Side-chain substitutions in a minibinder for a Y-family DNA polymerase little finger domain protein

The target is a DNA polymerase Y-family little finger domain-containing protein from Pentapetalae.

Target sequence: MLVVEHWLNELCEELCERLQSDLNQNKRIAHTLTLHARAFKAGDSESHNKFPSKSCPLRYGAAKMKEDALYLFQAGLRDYLGSCRIKIHGGQHSGWRITSLSVSASKIVPIPSVSSY

Starting binder sequence: RRRLFVLLPVRPDEDEITATGYFLGAENVEGVSPEELAEARARYKEHRRALREREARAVAEGLDVNAEMERFFQEQLARVRAILAAQ

Computed backbone of the complex, before any changes:
């Protein structure tokens, strides 16, 4: 789990840079943060339970995005391991691994012009 | 066992901005040594630099930046798949 958190943090920093660049260039704000992952259960190449994507409102800022992405990952992992009947107890892990992680920002809309009314 | 994290560029042609990473080997295994983590971080930083360089070159040369980033994405994905197939 610690290794996954480290790499989620790196992905969030990259996403944050891209969001800031998009905001500056295109004057748009993204509203939804989504975590995707791929997981594989060792020893069973035929059994494929999808790691569920999880979403939440996007909060701009690297620290906030890191916190939210980790929460989404933990929620998705809990559901994934539950569907595989794998016990999660005190950080226990067995027979599974994460092969990819993705964070995305969507529901991107133009910033409303400030029309003082 | 090699541990590789490959940062992929933003997906083009969608109303979505994405950052994606791939792991090789057992990246979710506890007990990764500080040295192994430091090597993985160095490799990730190299990938980030290559990504930024490719993007900056596309802009400077007046290329279609989204198309260049998609090509970079496909190149990195193919490399990751080749490494996984060799395992």
């Amino acid at each position: 789990m610690l290794v996954v958190e480290h790499w989620l943090n790196e992905l969030c920093e990259e996403l944050c840079e891209r969001l800031q660049s998009d905001l500056n260039q295109n004057k748009r704000i993204a509203h939804t943060l989504t975590l995707h992952a791929r997981a594989f259960k060792a020893g069973d190449s035929e059994s494929h339970n999808k790691f569920p994507s999880k979403s939440c409102p996007l909060r701009y800022g690297a620290a906030k995005m890191k916190e939210d992405a980790l929460y989404l990952f933990q929620a998705g992992l809990r559901d994934y391991l539950g569907s595989c009947r794998i016990k999660i107890h005190g950080g226990q892990h067995s027979g599974w691994r994460i092969t990819s992680l993705s964070v995305s920002a969507s529901k991107i809309v133009p910033i409303p012009s400030v029309s003082s009314y | 066992r090699r541990r590789l994290f490959v940062l992929l560029p933003v997906r083009p042609d969608e109303d979505e901005i994405t950052a994606t990473g791939y792991f090789l080997g057992a990246e979710n295994v506890e007990g990764v040594s500080p040295e192994e983590l430091a090597e993985a971080r160095a490799r990730y930083k190299e990938h980030r630099r290559a990504l930024r360089e490719r993007e900056a070159r596309a802009v400077a040369e007046g290329l279609d930046v989204n198309a260049e980033m998609e090509r970079f994405f496909q190149e990195q994905l193919a490399r990751v798949r080749a490494i996984l197939a060799a395992q």

All structures here are computer models, and every effect on binding is predicted from them rather than measured.

1. The starting binder is the first working design. E55R reverses the charge of a binder helix residue that only grazes target R18. Predicted binding is unchanged. The arginine forms a salt bridge with target E14 but lies near the positive R18, and binder R52 loses its own bridge to E14. Gain and loss probably cancel, and E55 stays.

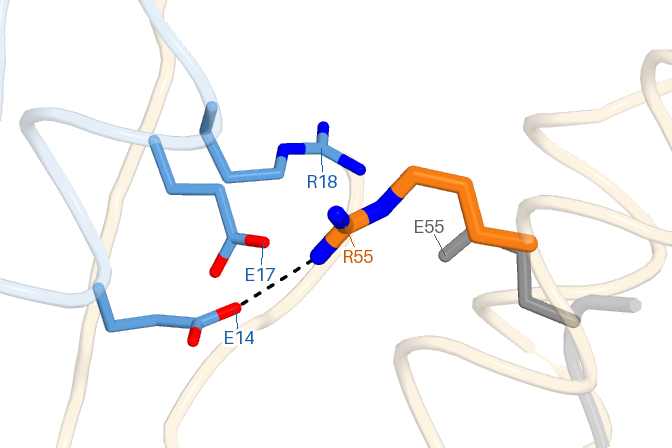
E55R near target E14, E17 and R18, with the old side chain gray, the new one orange and target residues blue. Only one of the repeated predictions is pictured each time, with dashes for its possible hydrogen bonds; the text goes by what most predictions agree on, which may be fewer bonds.

2. I17L alters the binder's second strand, where isoleucine rests against target L15, R18, D22 and I108. The candidate is predicted to bind about as well as the working design. Leucine keeps the backbone hydrogen bond to target A105 and now meets target L19 and D22. One nonpolar fit seems to replace another, and I17 is retained.

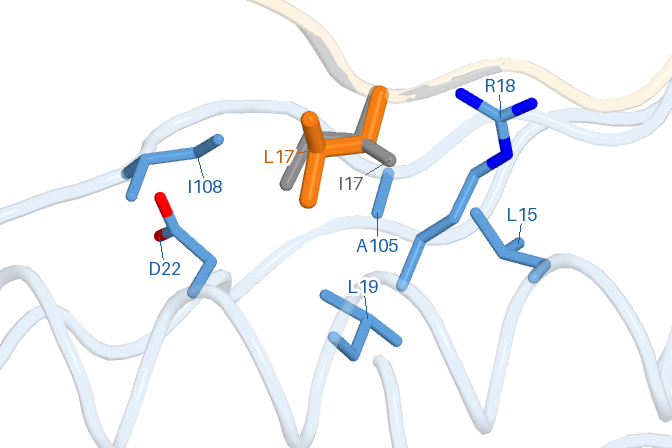
I17L with target L15, R18, L19, D22, A105 and I108.

3. R41E reverses the charge of a binder helix residue lying against target H6. Predicted affinity holds level. Glutamate still touches H6, although it sits near the like charge of target E10. The contact apparently does not require a positive side chain, and the substitution is not kept.

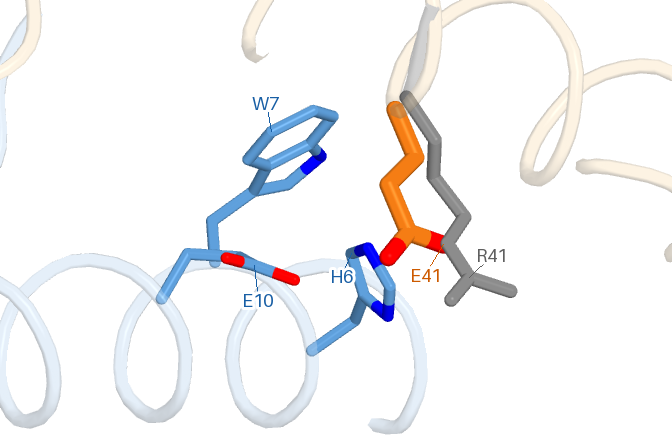
R41E with target H6, W7 and E10.

4. A19L enlarges a residue of the binder's second strand that touches target E14 and L15 and forms a backbone hydrogen bond with target V103. Predicted affinity increases greatly. Leucine has the same partners, so it probably fills the space between the target's helix and strand more completely. The binder's contacts also shift nearby: L4 and V6 reach target W7, which F5 leaves, and L8 reaches target E14. This candidate becomes the working design.

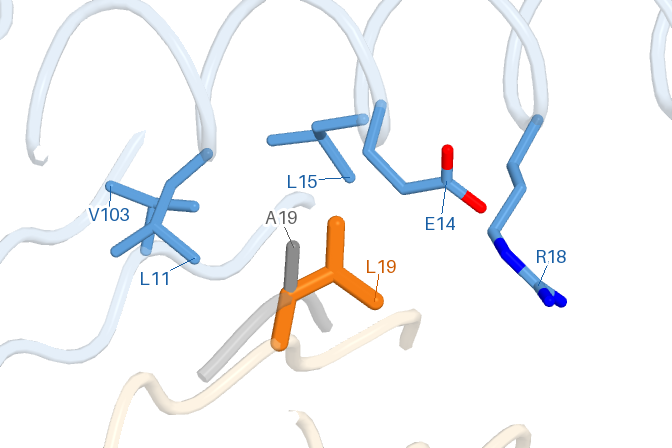
A19L with target L11, E14, L15, R18 and V103.

5. I17M replaces the binder isoleucine that now contacts target L15 and I108. There is no appreciable change in predicted binding. Methionine touches target L15, R18, L19 and D22 but gives up I108. As with leucine, the site appears to accept a different hydrophobic shape without rewarding it, so I17 remains.

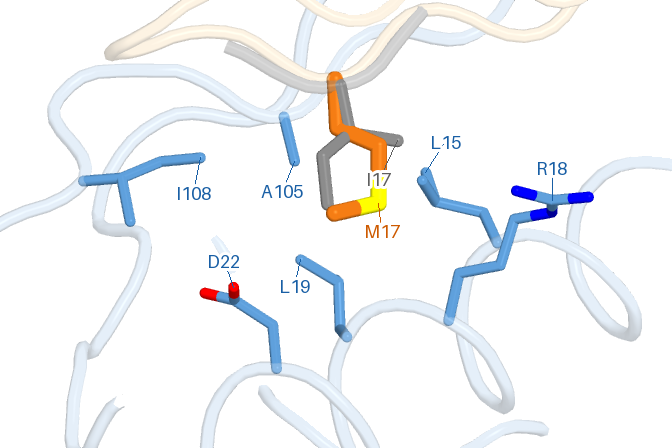
I17M with target L15, R18, L19, D22, A105 and I108.

6. Y44V shortens a binder helix residue whose ring lies against target W7 and E10. The candidate is predicted to bind worse and is set aside. Valine reaches both residues but presumably covers less of them than an aromatic ring does. Binder E30 also loses its hydrogen bonds to the backbone of target V3 and V4.

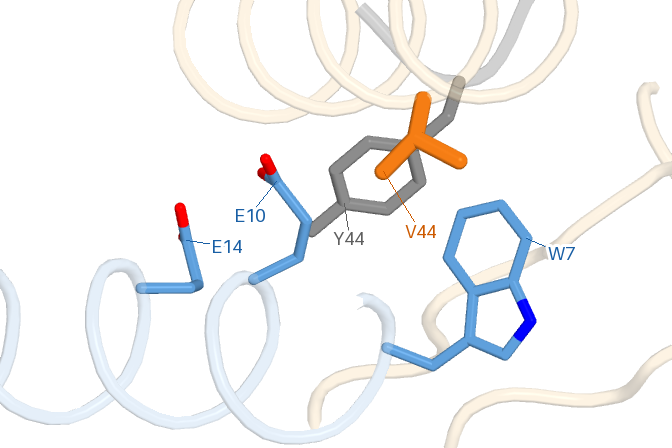
Y44V with target W7, E10 and E14.

7. L8M changes a binder loop residue that leans on target E14. Predicted binding stays much the same. Methionine keeps that contact and extends to target L11. Either nonpolar chain seems able to cover the carbon atoms of the glutamate, and the working design keeps L8.

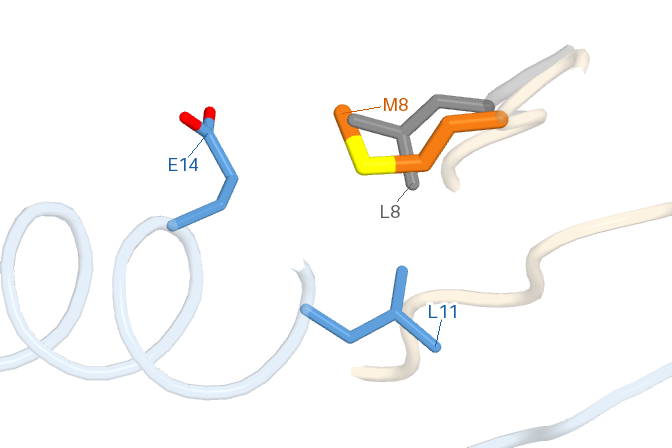
L8M with target L11 and E14.

8. E55Y replaces the binder glutamate that, in the current working design, forms a salt bridge with target R18. Predicted affinity decreases sharply. Tyrosine finds no lasting partner, while binder L4 and V6 leave target W7 and binder L8 leaves target E14. The lost charge pair and the wider rearrangement may both contribute. The candidate is dropped.

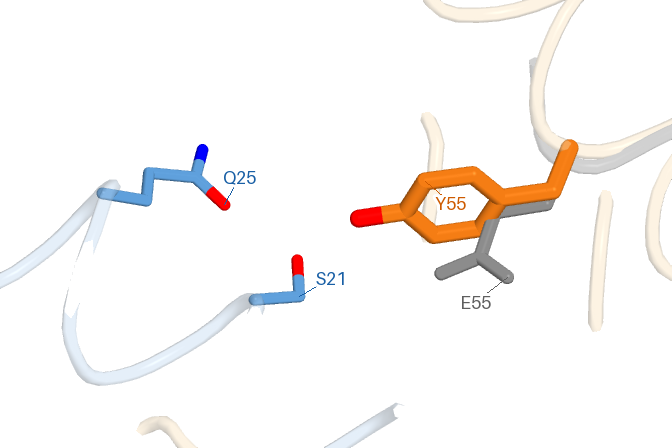
E55Y with target S21 and Q25, the old binder laid onto the new pose.

9. E16W puts a large ring in a binder loop, where glutamate hydrogen-bonds to target S104 and touches S106. Predicted affinity is essentially unaltered. Tryptophan keeps only the S106 contact. Its broader surface may offset the lost hydrogen bond, or that bond may matter little. E16 stays.

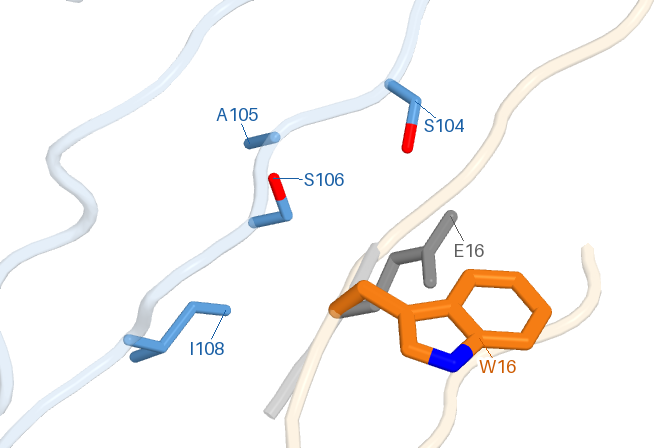
E16W with target S104, A105, S106 and I108.

10. L8E places a charge where the binder's leucine rests on target E14. Predicted binding is reduced. The new glutamate makes no persistent contact, and binder L4 and V6 lose target W7. Since methionine is tolerated here, the likely cause is the exchange of a nonpolar chain for an acid beside another acid. L8 is kept.

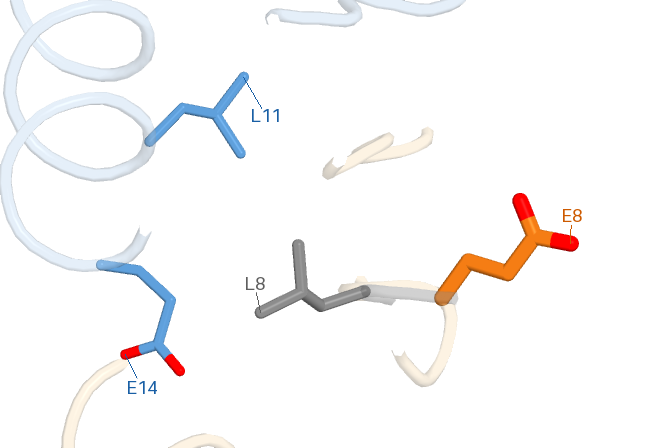
L8E with target L11 and E14.

11. L19D introduces an acid at the binder strand position that contacts target E14 and L15. This candidate is predicted to bind far worse and is discarded. Aspartate preserves the backbone bond to target V103 and touches target L11 and E14, but loses L15. A carboxylate is probably costly to bury between a leucine and a glutamate.

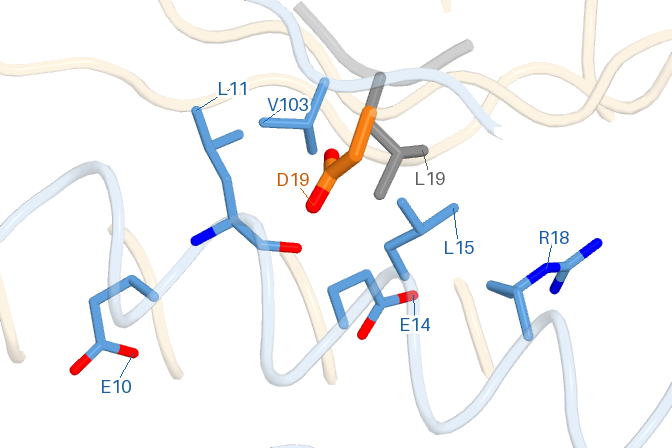
L19D with target E10, L11, E14, L15, R18 and V103.

12. E55F exchanges the binder's salt-bridge partner for target R18 for a nonpolar ring. Predicted affinity decreases. Like tyrosine, phenylalanine fails to settle against the target. Both rings remove a charge pair and supply nothing in its place, whereas the tolerated arginine, tried in the starting binder, finds a bridge of its own. E55 is retained.

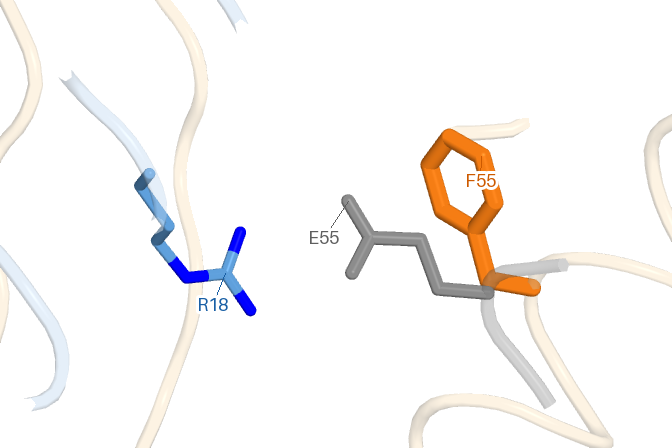
E55F with target R18.

13. L19Q replaces the binder leucine lying against target E14 and L15 with a neutral polar residue of similar size. Predicted binding is greatly reduced. Glutamine keeps both neighbors and the V103 backbone bond, but binder L4, V6 and L8 lose the contacts that arrived with A19L. Bulk alone appears insufficient at this position, and leucine stays.

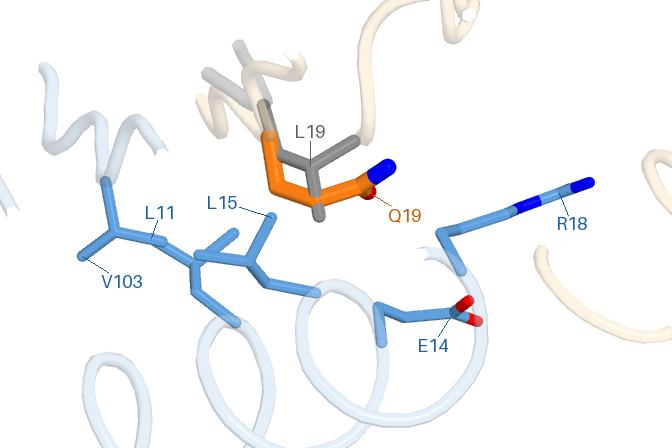
L19Q with target L11, E14, L15, R18 and V103.

14. V10A trims a binder loop residue that touches target R18. The candidate is predicted to bind worse. Alanine no longer holds that contact, and the backbone hydrogen bond between binder D15 and target K107 disappears. Valine probably covers the arginine's aliphatic stem and may steady the loop, so it is kept.

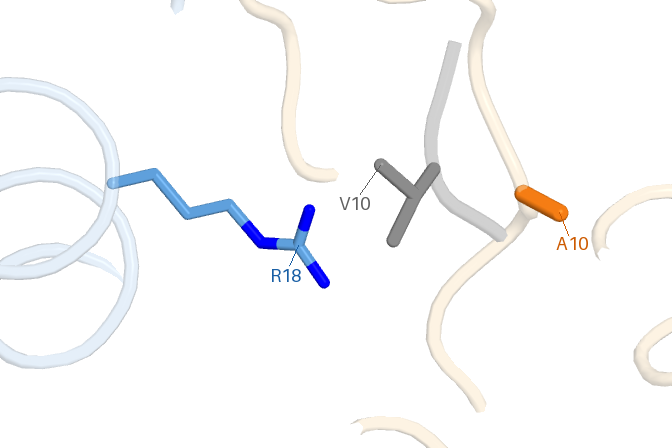
V10A with target R18.

15. L19N puts a short amide in place of the binder leucine next to target E14 and L15. Predicted affinity decreases steeply, and the candidate is rejected. Asparagine keeps those contacts and even adds a hydrogen bond to the backbone of target L11. Taken with aspartate and glutamine, this suggests that a polar group cannot replace hydrophobic filling here, even when it finds a partner.

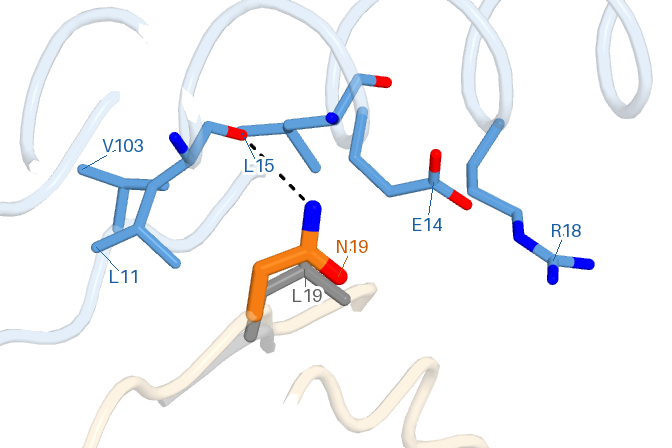
L19N with target L11, E14, L15, R18 and V103.

16. G21L adds a side chain to the binder's second strand, where glycine offers only backbone hydrogen bonding to target L101. Predicted binding is improved. Leucine preserves that pairing and reaches target W7 and L11, probably occupying a hydrophobic space that glycine leaves empty. Binder L19 also gains contact with target R18, and binder E27 forms a salt bridge with target R97. The working design now carries A19L/G21L.

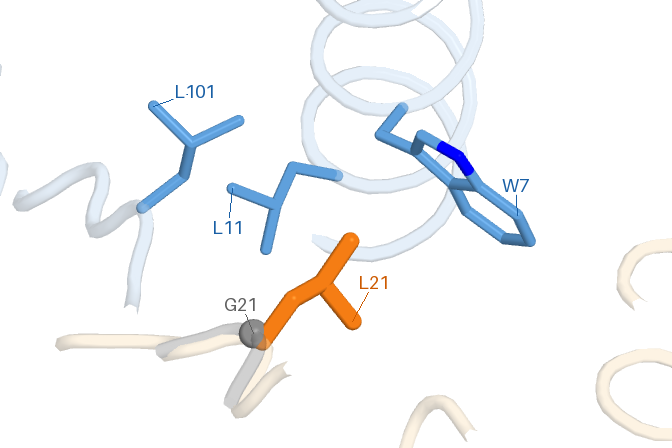
G21L with target W7, L11 and L101.

17. Y44F removes the hydroxyl from the binder ring that lies against target W7 and E10. Predicted binding is unchanged. Phenylalanine keeps both contacts. Together with the valine result, this implies that the ring matters and the hydroxyl is dispensable. Y44 remains.

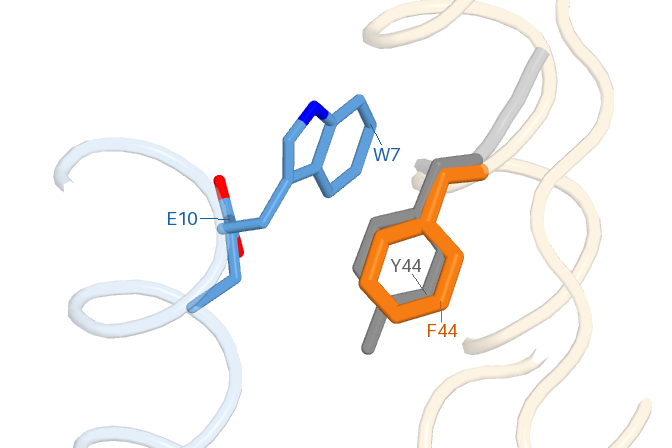
Y44F with target W7 and E10.

18. R41S shortens the binder helix residue that now rests against target H6 and W7. The candidate is predicted to bind better. Serine hydrogen-bonds to H6, and binder K45 gains a salt bridge with target E10, although the bridge from binder E27 to target R97 is lost. Because glutamate brings no gain at this position in the starting binder, the benefit may come from a small, well-placed hydroxyl rather than simply from removing the positive charge. The substitution is adopted.

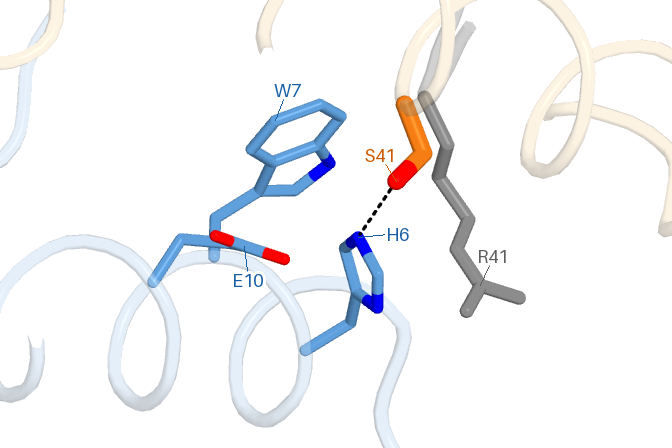
R41S with target H6, W7 and E10.

The best design overall carries A19L/G21L/R41S and is predicted to bind far better than the starting binder, with a confidently modelled interface.

Final binder sequence: RRRLFVLLPVRPDEDEITLTLYFLGAENVEGVSPEELAEASARYKEHRRALREREARAVAEGLDVNAEMERFFQEQLARVRAILAAQ

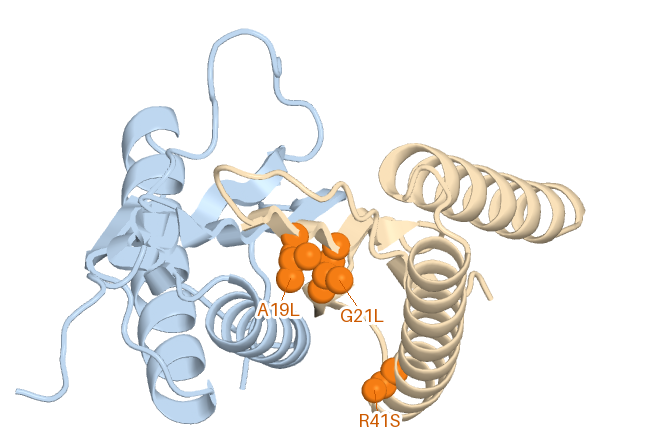
The final complex, with the target pale blue, the binder pale orange and the side chains that differ from the start as orange spheres.

The predictions favor a binder that pairs a strand with the target's strand and fills the space beside the target's helix with hydrophobic side chains. Binder positions 17, 19, 21 and 23 make backbone hydrogen bonds to target A105, V103, L101 and T99. Leucine is favored at 19, against target E14, L15 and R18, and at 21, against target W7 and L11. Position 17 accepts isoleucine, leucine or methionine. Binder F23 also contacts target W7, but no substitution tests its contribution.

Around this core, the models favor an aromatic ring at binder position 44 over target W7 and E10, and serine at 41 beside target H6. In the binder's loop they favor leucine or methionine at 8 against target E14, and valine at 10 against target R18. Binder K45, R48 and R52, also untested, complement the acidic face formed by target E10, E14 and E17, while binder E55 pairs with target R18. The predictions argue against polar or acidic residues at binder position 19, an acid at 8, aromatic rings at 55, and shrinking the side chains at 10 and 44.